# Design review: an antibody Fv against a HIRAN domain-containing protein

The target is a HIRAN domain-containing protein from Bacillota.

Target sequence: MTKTTKSRLMTIANKLVGKGYNRRTAMLKAWVIAKAERLSVRIAGTSFNRRQSVLKAMESKPAVLKLKHESTNAADRNAVSLWAFPEGAKGFYRIGYLPKAVAYVIAPLLDKGETLSLDRLNIIDTNTAGFKLGARLMLAV

Starting Fv, with heavy chain (HC) and light chain (LC) each numbered sequentially: VH: QITLKESGPTLVKPTQTLTLTCTFSGFSLNKGNVGVSWIRQPPGKALEWLASIYAYDLKVYNPSLKSRLTVTKDTSKNQVVLTMTNMDPVDTATYYCARNLGLFFDYWGQGTLVTVSS VL: DIQMTQSPSSLSTSVGDRVTITCRASQDIDDFLAWYQQKPGKAPKLLIYDADVLHSGVASRFSGSGSGTDFTFTISSLQPEDVATYFCQQGLGSVPTFGQGTKLEIK

Predicted structure:
């Protein structure tokens, strides 16, 4: 994302905060309004053991990615899970979720059958005890 | 508007190599999670997935046919090429290329019938 | 590979009738299921993906439901232009696999 694009997004987001939106929601709405090409988001819930194994495989292998709106999730009706199919694996595995504020904006787009561009997934060291892996997803609208 | 079109020979002799080209428009294979697949349909039979290719040359092959298949892409020409070796009459089918939606196929070419006979 | 079995293999009904086609997977595929329509001499057209999501531009009379191993495709009121073969496809496993199809005709 260019410096000019970041400045434009922050300008819109700050106006929305001034109108009473919380900062996370304001940034996501600003992203939609500015028609920003890309959004980088931290994936939640990656610390579970099975997901860690999939993330570790993805450090060395590309993967097919898919977002799914889990509309029956009891904890959050807007929950959007991220699934990954690493090269050589047996299929798709759920590796985590979009943050709640991002899911609030993205779930309706998925329900309308809109195809989002999932640009790439970056595996990151979370710097937590036990050297847990995390992930950041690059989205485009 | 998303479109795909298959091109190549319609008649191939047994043991020969088939080369098919998929030319597409309305999307590119230089971004993330978009892919193109080859799927075939023998006359009167179920569809069979052959191979997929995604951005950054991620390639996936049907294991039952993997030794016979090669898929490549030219992102500057919006083309994907399938090569299938050692053709046999049982390989007679309509061959389609399609855009991936994960492992589903949301847009298809018109297909090309390839007949394998002497 | 995950096998997909459709029922019935063929169906003949009247315009305006409700049509139901079923698909069974040989193992749990969550909701990773698509439904396609294929008219004679034409390429398949995606109608439904993720078991119940209508693809863009698809008429609302088409619907899908189910999860796990058992899935249902429904046409709420059959139209003349719906004469086609319909088939399901799983997209969870590494090898995408298709049902054998259901031929739908109008009496």
């Amino acid at each position: 994302m260019t410096k000019t694009t970041k400045s434009r997004l922050m300008t819109i987001a700050n106006k929305l905060v001034g109108k009473g939106y919380n900062r996370r929601t304001a940034m996501l709405k600003a992203w939609v309004i500015a028609k920003a090409e890309r959004l980088s988001v931290r994936i939640a819930g990656t610390s579970f053991n099975r997901r860690q194994s999939v993330l570790k495989a993805m450090e060395s292998k590309p993967a097919v990615l898919k977002l799914k709106h889990e509309s029956t999730n009891a904890a959050d009706r807007n929950a959007v899970s991220l699934w990954a199919f690493p090269e050589g694996a047996k299929g798709f595995y759920r590796i985590g979720y979009l943050p709640k504020a991002v899911a609030y904006v993205i779930a309706p787009l998925l329900d309308k059958g809109e195809t989002l561009s999932l640009d790439r997934l970056n595996i990151i060291d979370t710097n937590t005890a036990g050297f847990k892996l995390g992930a950041r997803l690059m989205l485009a609208v | 508007q998303i479109t795909l079109k298959e091109s190549g020979p319609t008649l191939v002799k047994p043991t020969q190599t088939l080369t098919l080209t998929c030319t597409f428009s309305g999307f590119s294979l230089n971004k993330g999670n978009v892919g193109v697949s080859w799927i075939r349909q023998p006359p009167g039979k179920a569809l069979e997935w052959l191979a997929s290719i995604y951005a950054y040359d991620l390639k996936v092959y049907n294991p039952s046919l993997k030794s016979r298949l090669t898929v490549t892409k030219d992102t500057s020409k919006n083309q994907v090429v399938l090569t299938m070796t050692n053709m046999d009459p049982v390989d007679t089918a309509t061959y389609y290329c399609a855009r991936n939606l994960g492992l589903f196929f949301d847009y298809w070419g018109q297909g090309t019938l390839v007949t394998v006979s002497s | 590979d995950i096998q997909m079995t459709q029922s019935p293999s063929s169906l003949s009904t009247s315009v305006g009738d409700r049509v139901t086609i079923t698909c069974r997977a040989s193992q749990d595929i969550d909701d990773f299921l698509a439904w396609y329509q294929q008219k004679p001499g034409k390429a398949p057209k995606l109608l439904i993906y993720d078991a119940d999501v209508l693809h863009s531009g698809v008429a609302s009379r088409f619907s899908g439901s189910g999860s796990g191993t058992d899935f249902t495709f429904t046409i709420s009121s059959l139209q003349p232009e719906d004469v086609a073969t319909y088939f399901c496809q799983q997209g969870l496993g590494s090898v995408p696999t298709f049902g054998q199809g259901t031929k739908l005709e109008i009496k």

All structures and binding outcomes here are computed predictions, and none has been checked by experiment.

## 1. LC Ser94Tyr

Applied to the starting design, LC Ser94Tyr is predicted to be highly detrimental to binding. In CDR-L3, the serine rests against target Phe85 and Lys90, and its backbone forms a hydrogen bond with that of Lys90. With tyrosine the Fv cannot be placed reliably on the target, so its new contacts are unknown. A reasonable inference is that a ring does not fit where the two backbones come so close. The starting design remains the incumbent.

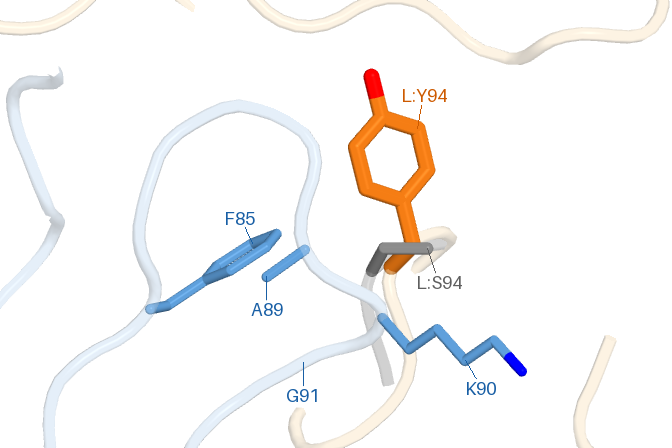
LC Ser94Tyr laid onto the starting pose, with the old side chain in gray, the new one in orange, and target Phe85, Ala89, Lys90 and Gly91 in blue. Each close-up shows one of several predicted models, with close polar atoms joined by dashes; a bond that most other predictions lack is treated as absent in the text.

## 2. LC Ser94Phe

LC Ser94Phe leaves the predicted hold on the target far looser than the incumbent's. Again, no dependable complex emerges to compare with the serine's fit against target Phe85 and Lys90. Phenylalanine lacks the tyrosine hydroxyl, so the trouble seems to lie in something the two mutations share, such as added bulk. Serine stays.

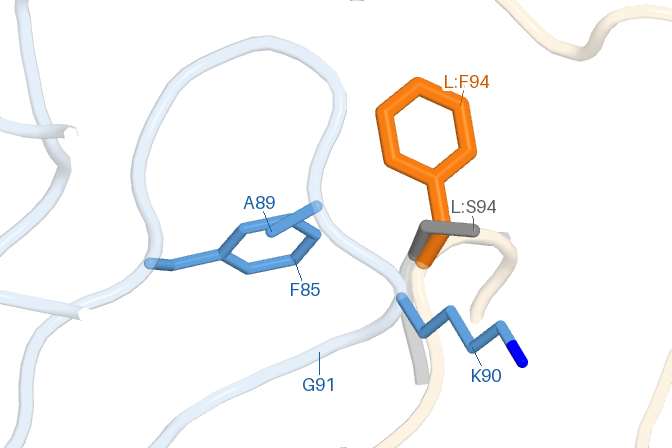
LC Ser94Phe beside target Phe85, Ala89, Lys90 and Gly91.

## 3. LC Phe32Ile

For LC Phe32Ile, the computed consequence for complex formation is a large loss. This CDR-L1 phenylalanine lies against target Lys66, Lys68, Trp83 and Phe92. Such surroundings suit a flat ring, which can meet other aromatics as well as the long side chains of lysines. The variant has no trustworthy binding mode, and since isoleucine is also nonpolar, the ring's shape or aromatic character probably matters. The mutation is dropped.

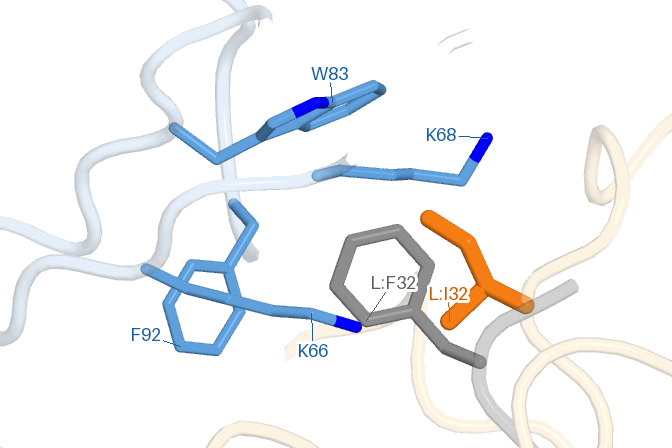
LC Phe32Ile among target Lys66, Lys68, Trp83 and Phe92.

## 4. LC Leu92Asp

Carrying LC Leu92Asp, the Fv forms a modelled interaction much weaker than the incumbent's. The CDR-L3 leucine sits against target Phe92 and shares a backbone hydrogen bond with it, whereas the aspartate variant finds no clear orientation on the target. A likely cost is stripping water from a carboxylate beside an aromatic ring that cannot compensate for its charge. Leucine is retained.

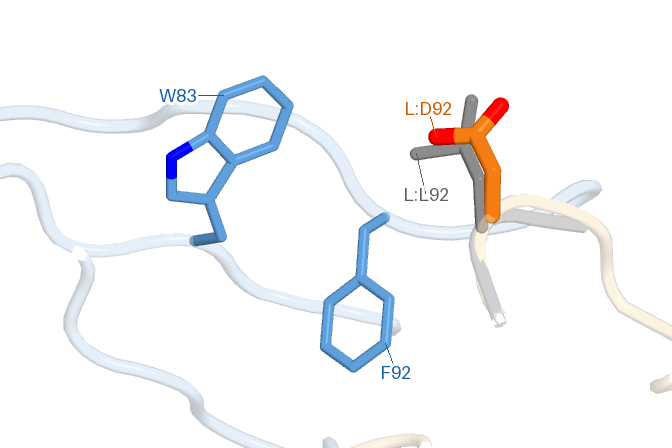
LC Leu92Asp laid onto the starting pose, near target Trp83 and Phe92.

## 5. LC Ser94Ile

Swapping in LC Ser94Ile is expected to make the Fv a far weaker binder. The serine's close approach to target Phe85 and Lys90 gives way to a complex too uncertain to interpret. A branched aliphatic residue thus fares as poorly as the aromatics, which suggests that this position has little tolerance for large, mostly nonpolar side chains. The incumbent is unchanged.

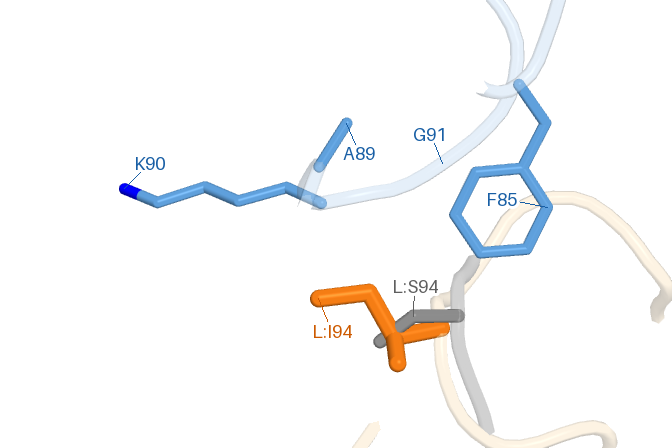
LC Ser94Ile superposed on the starting pose, with target Phe85, Ala89, Lys90 and Gly91.

## 6. HC Tyr54Arg

What HC Tyr54Arg does to predicted binding is weaken it sharply. The CDR-H2 tyrosine covers target Val64, a small hydrophobic residue on a strand. The arginine variant cannot be positioned with any certainty, but a flexible, charged side chain is plausibly a poorer cover for valine than a rigid ring. Tyrosine stays.

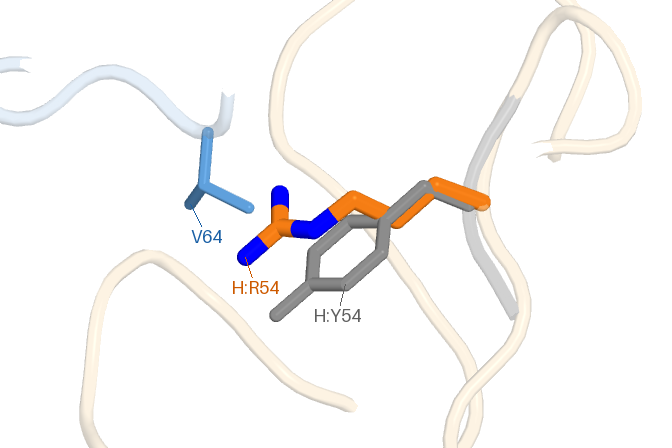
HC Tyr54Arg laid onto the starting pose, next to target Val64.

## 7. HC Leu58Met

HC Leu58Met is predicted to be beneficial for binding. Leucine at this CDR-H2 position meets target Pro62, Ala63 and Glu87. Methionine keeps those neighbours and also reaches target Val64 and Phe85, while HC Val60 comes into contact with Phe85 too. The longer, unbranched side chain appears to follow this largely nonpolar surface better than leucine can. The variant becomes the incumbent.

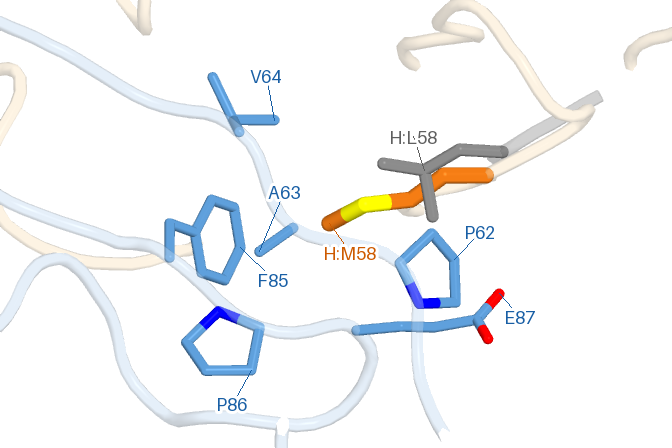
HC Leu58Met with target Pro62, Ala63, Val64, Phe85, Pro86 and Glu87.

## 8. HC Lys31Leu

HC Lys31Leu tightens the modelled hold on the target relative to the incumbent. The lysine, in CDR-H1, has no consistent partner on the target, whereas leucine settles against target Ser117. The gain may come from exchanging a mobile, charged side chain for a compact one that adds buried surface along this strand. The mutation is carried forward with HC Leu58Met.

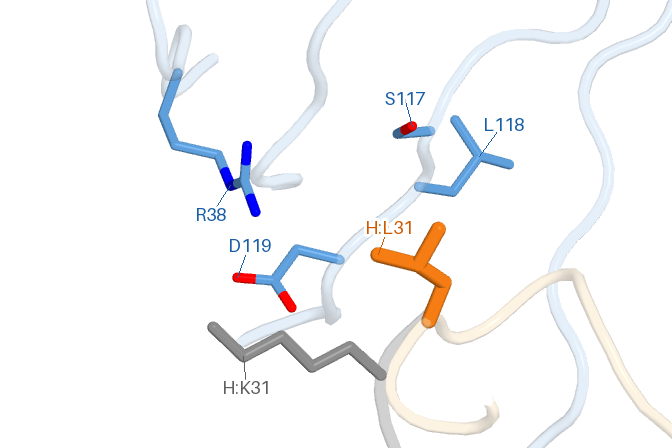
HC Lys31Leu near target Arg38, Ser117, Leu118 and Asp119.

## 9. HC Val60Trp

The predicted result of HC Val60Trp for complex formation is a loss. In the incumbent, this CDR-H2 valine touches target Phe85. Tryptophan extends to target Val64 and Glu87 as well, and elsewhere LC Tyr49 meets target Gly113. However, HC Met58 loses its contacts with target Phe85 and Glu87. The indole seems to compete for a surface that methionine already covers well, so its new contacts come at a neighbour's expense. Valine is kept.

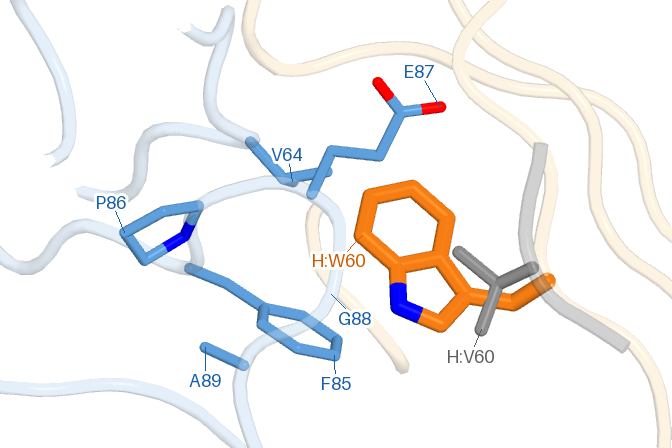
HC Val60Trp beside target Val64 and the stretch from Phe85 to Ala89.

## 10. LC Leu92Met

With LC Leu92Met, the computed interaction roughly matches the incumbent's. Methionine preserves the backbone hydrogen bond to target Phe92 but lacks leucine's packing against that residue. Read alongside the aspartate variant, this suggests that the exact packing is dispensable as long as the side chain remains nonpolar and the backbones stay paired. The incumbent keeps its leucine.

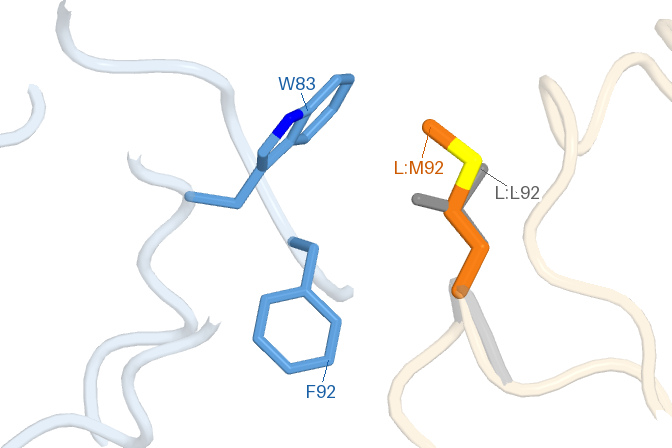
LC Leu92Met with target Trp83 and Phe92.

## 11. HC Gly32Ala

Introducing HC Gly32Ala is expected to leave the Fv about as good a binder as before. The CDR-H1 glycine makes backbone hydrogen bonds with target Leu65, Leu118 and Asp119. Alanine keeps those to Leu65 and Leu118 and adds a nonpolar contact with Leu65. Its bond to Asp119 disappears, although HC Tyr56 now bonds to that residue's backbone. These small changes may simply cancel, and the mutation is not adopted.

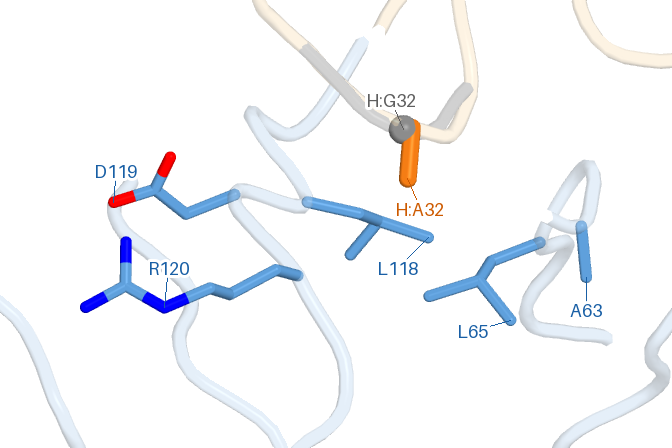
HC Gly32Ala among target Ala63, Leu65, Leu118, Asp119 and Arg120.

## 12. HC Asn33Ala

The effect of HC Asn33Ala on modelled binding is to weaken it greatly. In the incumbent, this CDR-H1 asparagine forms hydrogen bonds to the backbone of target Leu116 and Leu118 and lies against Leu118. Alanine only grazes target Leu65. The loss also spreads along the loop: HC Leu31 leaves target Ser117, and HC Gly32 loses its backbone bonds to target Leu65 and Leu118. The side-chain amide therefore appears to hold this part of CDR-H1 in register with the target. Asparagine stays.

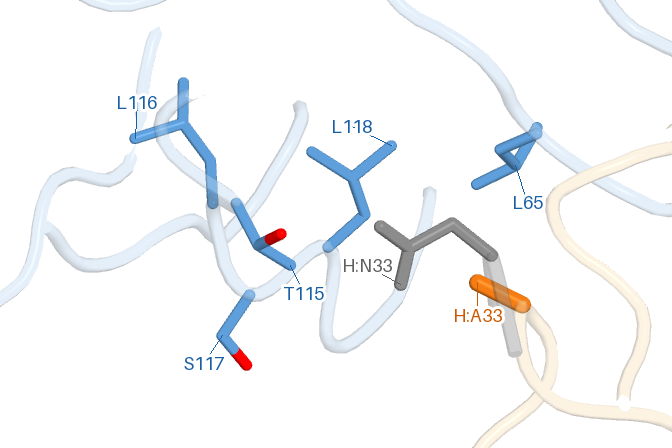
HC Asn33Ala with target Leu65, Thr115, Leu116, Ser117 and Leu118.

## 13. HC Gly32Leu

Applied to the incumbent, HC Gly32Leu is predicted to benefit binding. Like alanine, leucine keeps the backbone bonds to target Leu65 and Leu118 and gives up the one to Asp119. Its side chain goes further, spreading across target Leu65, Leu118, Asp119 and Arg120. This broader packing plausibly gives a net gain where a methyl group only breaks even, so a neutral alanine result need not rule out larger residues. The variant becomes the incumbent.

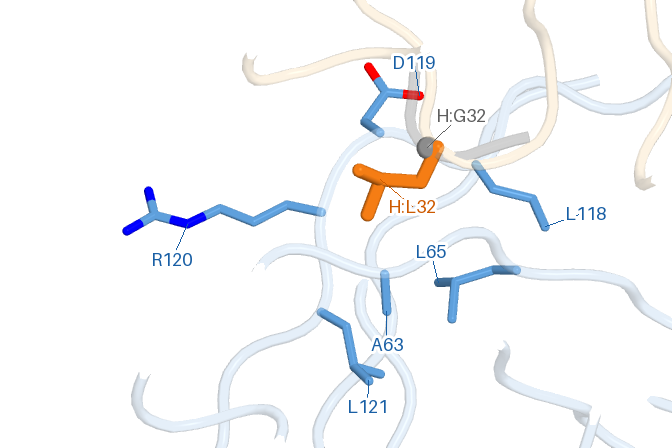
HC Gly32Leu among target Ala63, Leu65 and the stretch from Leu118 to Leu121.

## 14. LC Asp50Gly

LC Asp50Gly leaves the computed grip on the target looser than the incumbent's. The CDR-L2 aspartate forms salt bridges with target Lys66 and Lys68, while glycine makes no lasting contact. LC Asp30 picks up a bridge to target Lys68, but this apparently does not replace a carboxylate placed to engage both lysines. Aspartate is retained.

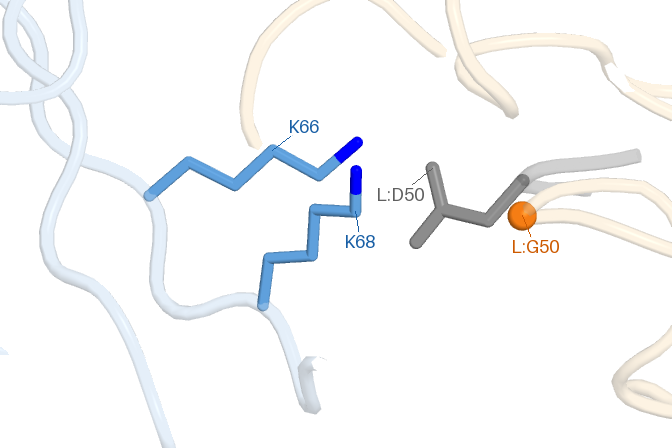
LC Asp50Gly beside target Lys66 and Lys68.

## 15. HC Arg99Lys

HC Arg99Lys makes no appreciable difference to predicted complex formation. The CDR-H3 arginine only brushes target Thr115, and lysine has no regular contact with the target. A mutation that preserves charge at the fringe of the interface probably has little to disturb. The incumbent stands.

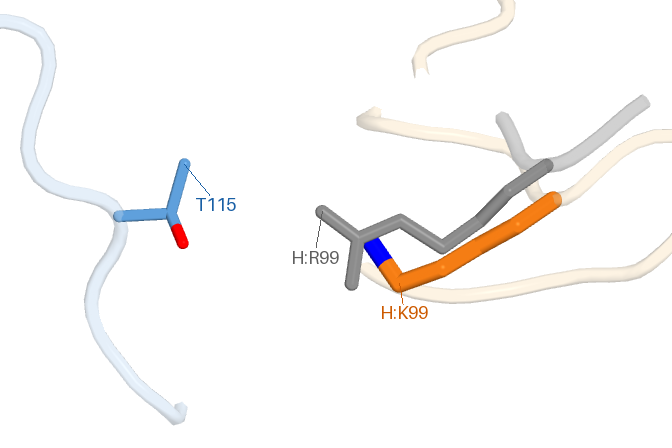
HC Arg99Lys near target Thr115.

## The resulting design

The best design overall is variant 13, which combines HC Lys31Leu, HC Gly32Leu and HC Leu58Met with the starting LC. It is predicted to bind far better than the starting Fv, and its interface is modelled with confidence.

Final Fv: VH: QITLKESGPTLVKPTQTLTLTCTFSGFSLNLLNVGVSWIRQPPGKALEWLASIYAYDMKVYNPSLKSRLTVTKDTSKNQVVLTMTNMDPVDTATYYCARNLGLFFDYWGQGTLVTVSS VL: DIQMTQSPSSLSTSVGDRVTITCRASQDIDDFLAWYQQKPGKAPKLLIYDADVLHSGVASRFSGSGSGTDFTFTISSLQPEDVATYFCQQGLGSVPTFGQGTKLEIK

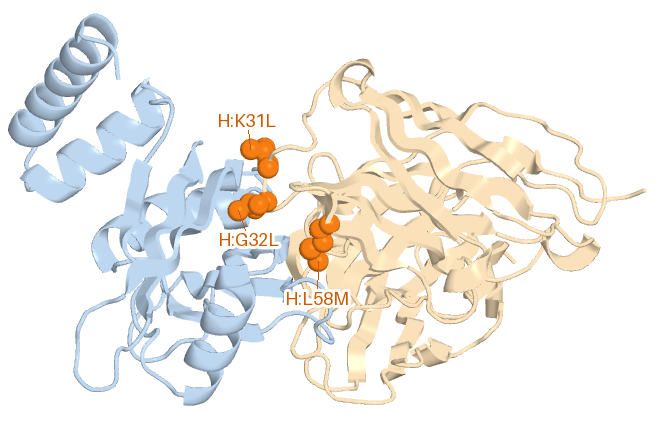
The whole final complex, with the target in pale blue, the Fv in pale orange and the side chains that differ from the start as orange spheres.

## What this target wants from a binder

In CDR-H1, the predictions favor hydrogen bonds to the target's backbone, reinforced by nonpolar side chains. HC Asn33 supplies the amide that engages target Leu116 and Leu118. HC Leu32 pairs through its backbone with target Leu65 and Leu118 while covering them, and HC Leu31 lies along target Ser117 and Asp119.

Around target Val64, Phe85 and Phe92, they favor well-fitted hydrophobic cover. HC Tyr54 provides a ring over Val64, flexible HC Met58 spans Val64 and Phe85, and small HC Val60 meets Phe85 while leaving room for the methionine. HC Leu103 contacts both target phenylalanines, though no variant tests it.

On the LC side, the preference is for an aromatic ring at position 32, a nonpolar residue such as leucine or methionine at 92, and serine at 94, where the backbone pairs with target Lys90. Acidic residues suit target Lys66 and Lys68: LC Asp50 bridges both, and the untested LC Asp31 bridges Lys68.

The largest predicted penalties come from bulk at LC 94, aspartate at LC 92, arginine at HC 54, and removal of the LC Phe32 ring or the HC Asn33 amide. Losing the LC Asp50 carboxylate or crowding HC Met58 with tryptophan at HC 60 costs less, but the predictions argue against both.